# Designing a minibinder against a bacterial adenine methyltransferase

The target was a bacterial site-specific, adenine-specific DNA methyltransferase, possibly a single domain of it. The site was largely helical and mixed hydrophobic side chains with polar and charged ones. Every structure and outcome here was computed, and no affinity was measured.

Target sequence: MNQHNLSSFIWSVADLLRGDYKQSEYGKVILPFTVLRRLDCVLAPTKEAVLKEKQKREDAGINPEPFLLKKSGLLFYNTSPLDIKKLMGDQDNIAENMFSYIDAFSPAVRDIFECFDFHTQVQRLDKAGLLYLVTEKFANIDLHPEFVSTGVA

Starting binder, 64 residues: SKEELIKMIEEMVEEFPEDDAVVVILVLMDLVKEDDDEEILKLIKEILEKIKKKLRRRRRRRRR

Structure prediction before any mutation:
Amino acid sequence: MNQHNLSSFIWSVADLLRGDYKQSEYGKVILPFTVLRRLDCVLAPTKEAVLKEKQKREDAGINPEPFLLKKSGLLFYNTSPLDIKKLMGDQDNIAENMFSYIDAFSPAVRDIFECFDFHTQVQRLDKAGLLYLVTEKFANIDLHPEFVSTGVA
Amino acid sequence: SKEELIKMIEEMVEEFPEDDAVVVILVLMDLVKEDDDEEILKLIKEILEKIKKKLRRRRRRRRR
Repeated sequence: MNQHNLSSFIWSVADLLRGDYKQSEYGKVILPFTVLRRLDCVLAPTKEAVLKEKQKREDAGINPEPFLLKKSGLLFYNTSPLDIKKLMGDQDNIAENMFSYIDAFSPAVRDIFECFDFHTQVQRLDKAGLLYLVTEKFANIDLHPEFVSTGVA
Repeated sequence: SKEELIKMIEEMVEEFPEDDAVVVILVLMDLVKEDDDEEILKLIKEILEKIKKKLRRRRRRRRR
């Protein structure tokens, strides 16, 4: 399977930002969205099972977190019923839903999005009328590791 | 340069091999390998420095 040209995709996102961001600021949007989309893609295969496990353990009065990590098969989880494609379904509330989605990550991943200052960028994009368009760009690209040819051994 | 960033990323993964943040760090490495934009590479370096500080502080807080 041939991979998308990541540089061309980055260009298309940068073109959306041109009127509202300086060229030196494009990475403030592109980097956190790329990370978010990749995590979103990696979560997708097990998301339904993770949500069911969370409900099961909470109904039993048990801390679900150790079971969520096992069920995801990853070092992290997300407990929101949303994902990036589902955000496209509610254009009027996309900023609030994006914050809810990010805040549902396991704690260490949430800390990383703080390093990106991502909440600020989401607010800025929303005020500029760009949040939906940028999110849509990333929703339509597949960043699961199996589709990205990297040098990772 | 890309080589410097890749080395920095590899060192961070070796320092924090079981931290949740490794997934994010590896995504950043993929971006470094695929992107030649100097402004993006500069920002990646700044973000990696911030992540490294958080990870070192978090490791200290886990000690008893």

The binder met the target through its second and third helices. Each variant was made from the current lead, initially this starting design, and compared with it.

1. D19H/V24F changed binder Asp19, a loop residue that grazed target Leu75 and Ala108, and Val24, which packed against target Val35 and Ile112. Interaction with the target was predicted to be disfavoured, and the starting design remained the lead. No reliable pose emerged. Phenylalanine may have been too bulky, but the two mutations could not be judged separately.

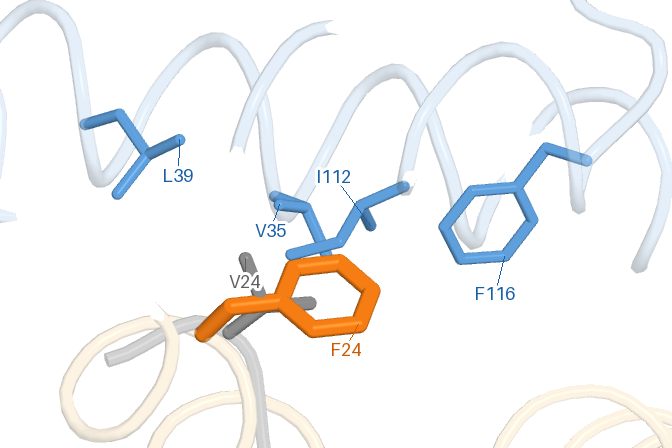
V24F beside target Val35, Leu39, Ile112 and Phe116, with the old side chain gray, the new one orange and target residues blue. These views use one predicted model apiece and draw its polar contacts as dashes; the discussion ignores those that don't recur across predictions.

2. L43N replaced a leucine in the binder's third helix that lay against target Gly27, Lys28 and Leu31. Modelling suggested that the binder gained affinity, and this variant became the current lead. Asn43 still touched Gly27 and hydrogen-bonded to the backbone of target Ser24, while binder Asp37 gained contact with target Trp11. Glycine leaves the nearby backbone accessible, which may suit a small amide.

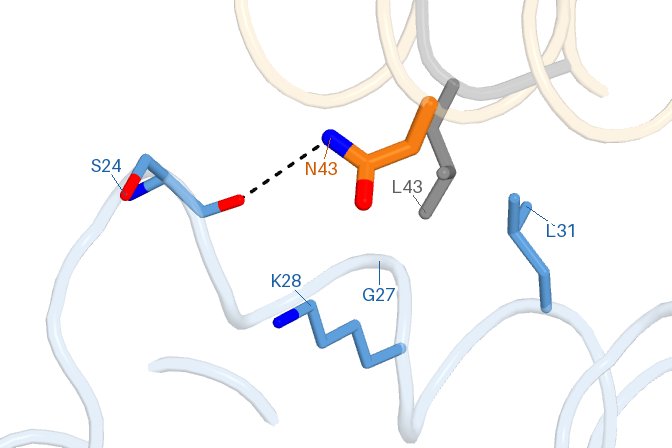
L43N beside target Ser24, Gly27, Lys28 and Leu31.

3. V24I/E34A altered binder Val24, now resting on target Val35, Ile112 and Phe116, and Glu34, which touched target Gln3 and Leu6. The modelled interface was plausibly more stable, and both mutations were carried forward. Ile24 kept the same partners, while Ala34 touched Leu6 and made a backbone hydrogen bond to target Ser7. Binder Val27 reached target Thr34, although Asn43 lost its bond to Ser24. Fuller packing at 24 or a closer approach at 34 could have been responsible.

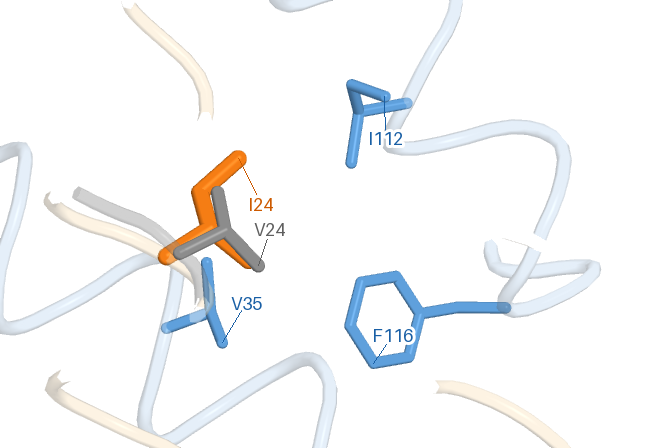
V24I beside target Val35, Ile112 and Phe116.

4. K54R exchanged binder Lys54, which packed on target Asp111, Ile112 and Cys115 and formed salt bridges with Asp111 and Glu114. The predicted interface was about as good as that of the current lead, which was retained. Arginine kept both salt bridges and added a hydrogen bond to the Asp111 backbone, but left Ile112. Either positive side chain apparently suited this acidic patch.

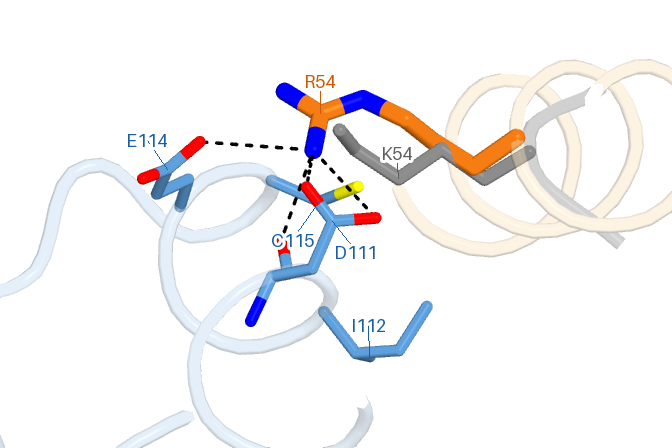
K54R beside target Asp111, Ile112, Glu114 and Cys115.

5. E18L/V23M changed binder Glu18, a loop residue barely reaching target Leu75, and Val23, which contacted target Leu39. Much of the predicted affinity was lost, and the pair was discarded. The model could not place the binder confidently, so contacts offered no explanation, and neither mutation could be blamed alone.

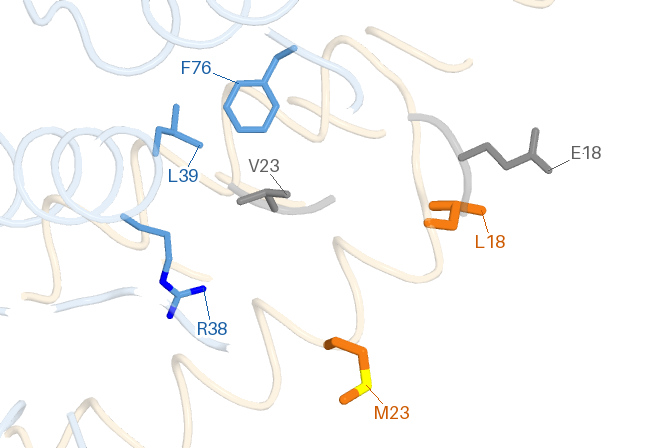
E18L/V23M laid onto the earlier design's pose, with target Arg38, Leu39 and Phe76.

6. L31H replaced binder Leu31, which nestled among target Leu6, Ile10, Leu31 and Thr34. In predicted binding, the variant was severely impaired, and it was set aside. Histidine hydrogen-bonded to Thr34 and kept the other partners except Leu6. That bond probably could not repay the cost of putting a polar ring into a mostly hydrophobic pocket.

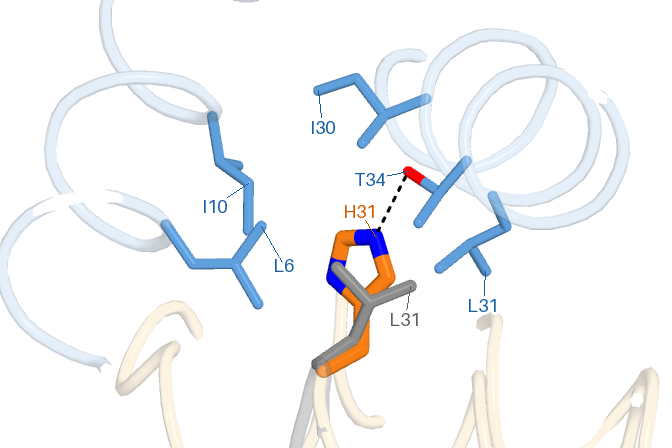
L31H beside target Leu6, Ile10, Ile30, Leu31 and Thr34.

7. L31K put lysine in place of the same binder leucine, in the pocket lined by target Leu6, Ile10, Leu31 and Thr34. Interaction was predicted to be strongly disfavoured, and the lead stood. No dependable pose was found. Burying a charge among hydrocarbon side chains is costly, which was the likely reason.

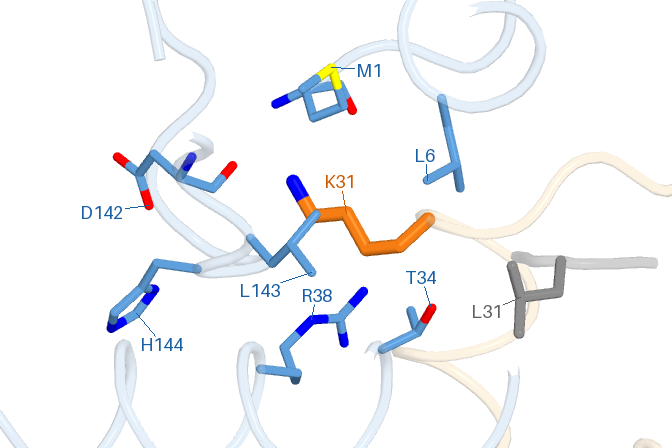
L31K laid onto the earlier design's pose, with target residues including Leu6, Thr34 and Arg38.

8. L55E changed binder Leu55, which only brushed target Ile112. Modelling suggested that the binder lost affinity, so leucine stayed. Glutamate made the same marginal contact, but binder Ala21 left Ile112, Ile24 left target Phe116, and Arg58 lost its hydrogen bond to the backbone of target Ala108. Leu55 may therefore have helped position its neighbours.

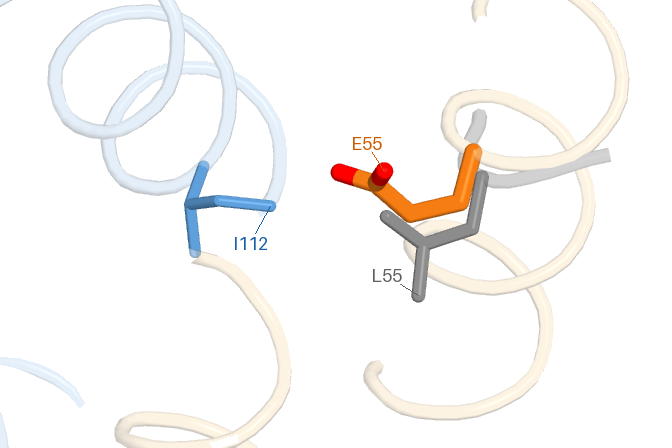
L55E beside target Ile112.

9. L31K/L55E combined mutations at binder Leu31, seated in its hydrophobic pocket, and Leu55, at the edge of target Ile112. The modelled interface was plausibly far less stable, and the lead was unchanged. As with L31K alone, the binder had no reliable pose, so the added glutamate evidently offered no rescue.

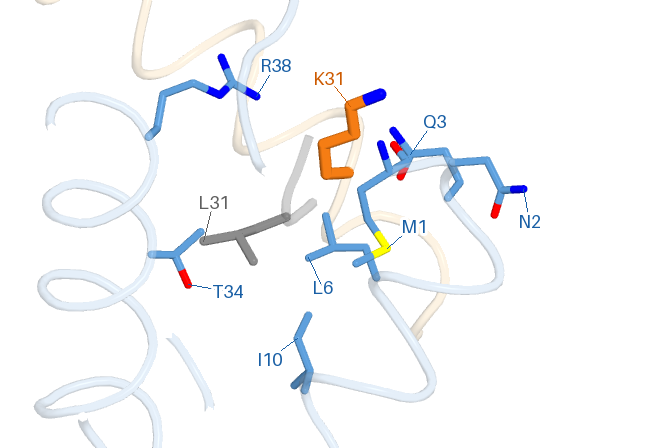
L31K, from L31K/L55E, laid onto the earlier design's pose near target Leu6, Ile10, Thr34 and Arg38.

10. V23I enlarged binder Val23, whose packing partner was target Leu39. The predicted interface was likely better than that of the current lead, and the variant took its place. Ile23 reached target Arg38, Val42 and Phe76 as well as Leu39. The extra carbon apparently filled space that valine had left open, while preserving the branch near the backbone.

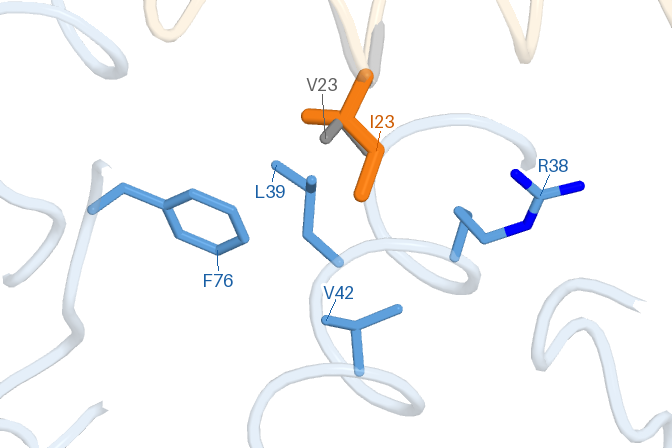
V23I beside target Arg38, Leu39, Val42 and Phe76.

11. R58M replaced binder Arg58, which packed on target Ala108 and Ile112, hydrogen-bonded to the Ala108 backbone and formed a salt bridge with target Asp111. Predicted affinity fell, and arginine was kept. Methionine only grazed Asp111. Binder Lys54 traded its salt bridge with Asp111 for a backbone hydrogen bond, and binder Leu28 left target Phe116. A neutral side chain probably could not anchor the helix at this acidic spot.

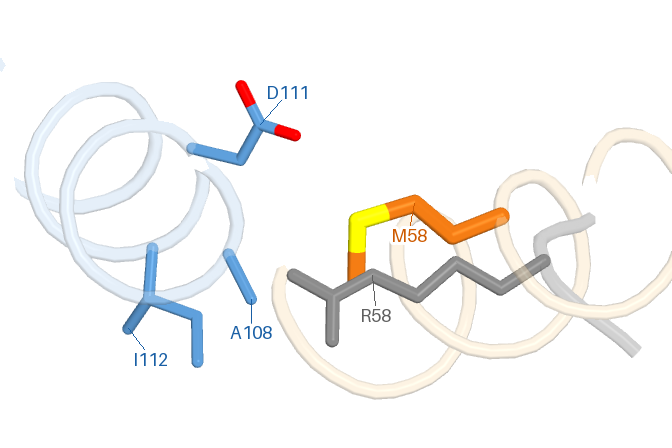
R58M beside target Ala108, Asp111 and Ile112.

12. E39D shortened binder Glu39, which rested on target Ser24. Predicted binding was essentially unchanged, and the lead was retained. Aspartate still touched Ser24, although binder Asp37 lost a hydrogen bond to target Gln23. Side-chain length seemed to matter little here.

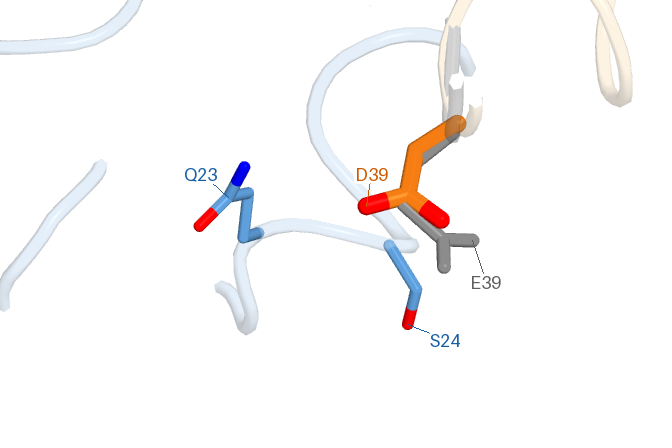
E39D beside target Gln23 and Ser24.

13. I44V trimmed binder Ile44, which packed against target Leu31. Interaction was predicted to be largely unaffected, and the mutation was not adopted. Valine kept that contact, binder Asn43 switched its hydrogen bond from the backbone of target Gly27 to that of Ser24, and binder Arg58 left target Ile112. The smaller branched side chain apparently sufficed.

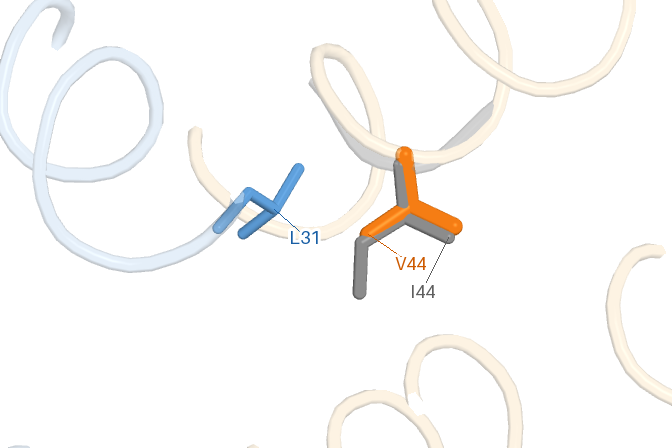
I44V beside target Leu31.

14. D19N/A34L changed binder Asp19, which skimmed target Leu75, and Ala34, which touched target Gln3, Leu6 and Ser7 and made a backbone hydrogen bond to Ser7. Modelling suggested a large loss of affinity, and the pair was dropped. Asn19 remained marginal, while Leu34 kept the hydrogen bond but no longer packed on Ser7. Despite some new contacts elsewhere, binder Ile23 left target Arg38, and Ile24 and Leu28 left target Phe116. The bulkier Leu34 may have displaced the helix, though its effect was not isolated.

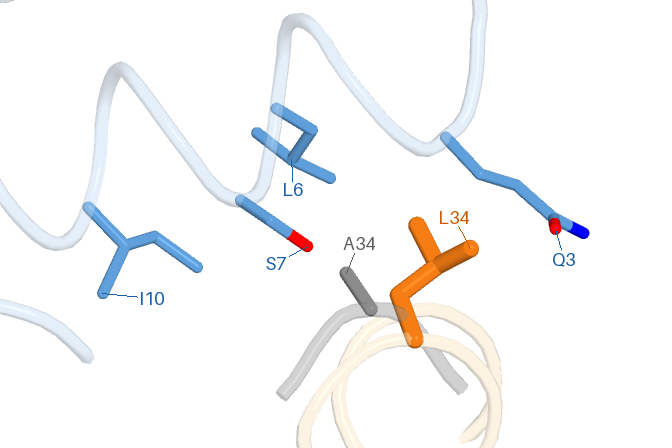
A34L beside target Gln3, Leu6, Ser7 and Ile10.

15. I24L substituted an isomer for binder Ile24, which sat on target Val35, Ile112 and Phe116. The modelled interface was plausibly much less stable, so isoleucine stayed. Leucine reached target Leu39 but lost Phe116. Binder Leu28 also left Phe116, and Ile23 left target Arg38, losses that new contacts elsewhere did not appear to offset. Shape seemed decisive: valine and isoleucine branch at the beta carbon, whereas leucine and the earlier phenylalanine do not.

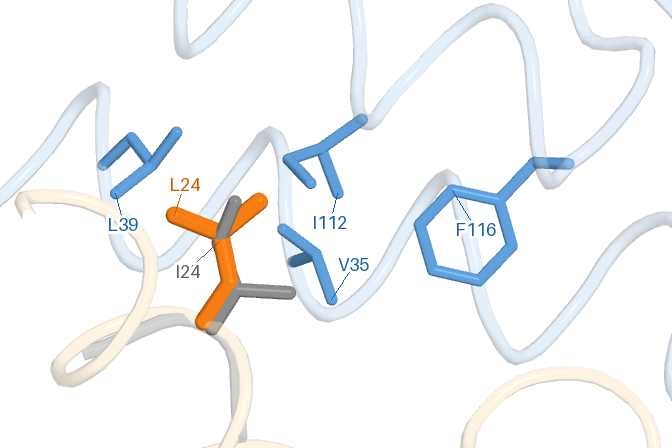
I24L beside target Val35, Leu39, Ile112 and Phe116.

16. L31T placed threonine at binder Leu31, the residue contacting target Leu6, Ile10, Leu31 and Thr34. The predicted interface was likely far worse than that of the current lead, which was kept. Threonine reached only target Leu31, and the distant binder Lys54 and Arg58 both lost their salt bridges with target Asp111. Together with histidine and lysine, this suggested that the pocket needed both hydrophobicity and sufficient bulk.

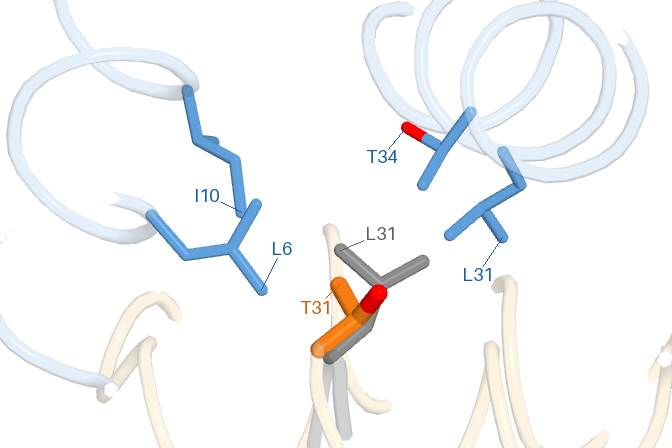
L31T beside target Leu6, Ile10, Leu31 and Thr34.

17. D20S replaced binder Asp20, which packed against target Leu75. Affinity was predicted to rise, and the variant became the current lead. Serine touched the same residue, so the contacts did not explain the gain. Removing a charge beside a hydrophobic side chain may have helped.

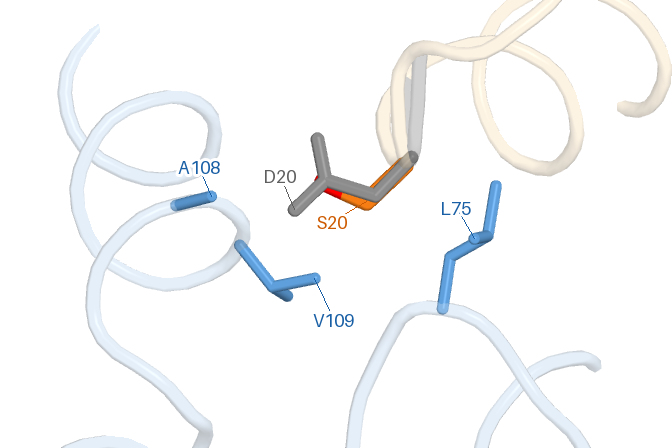
D20S beside target Leu75, Ala108 and Val109.

The best design overall carried D20S/V23I/V24I/E34A/L43N. Its interface was confidently predicted and ranked far above that of the starting design.

Final binder: SKEELIKMIEEMVEEFPEDSAVIIILVLMDLVKADDDEEILKNIKEILEKIKKKLRRRRRRRRR

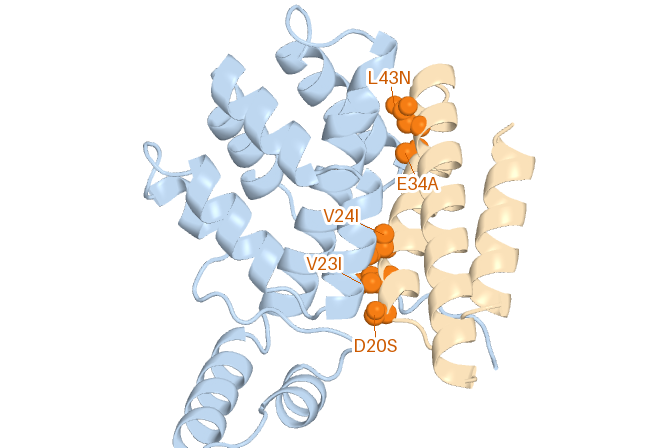
The final complex, with the target pale blue, the binder pale orange and side chains that differ from the start as orange spheres.

The predictions favoured a closely fitted hydrophobic centre on the binder's second helix. It needed leucine at 31 for the pocket of target Leu6, Ile10, Leu31 and Thr34, isoleucine at 23 against target Leu39, Val42 and Phe76, and a beta-branched side chain at 24 against target Val35, Ile112 and Phe116. Around this centre, they favoured serine at binder position 20, asparagine at 43 beside exposed target backbone and, less certainly, alanine at 34. Positive side chains at 54 and 58 suited the acidic patch around target Asp111, while 39 and 44 tolerated conservative shortening. The changes to avoid, by these predictions, were polar or charged residues at binder position 31, leucine at 24, glutamate at 55, loss of the arginine at 58 and possibly added bulk at 34.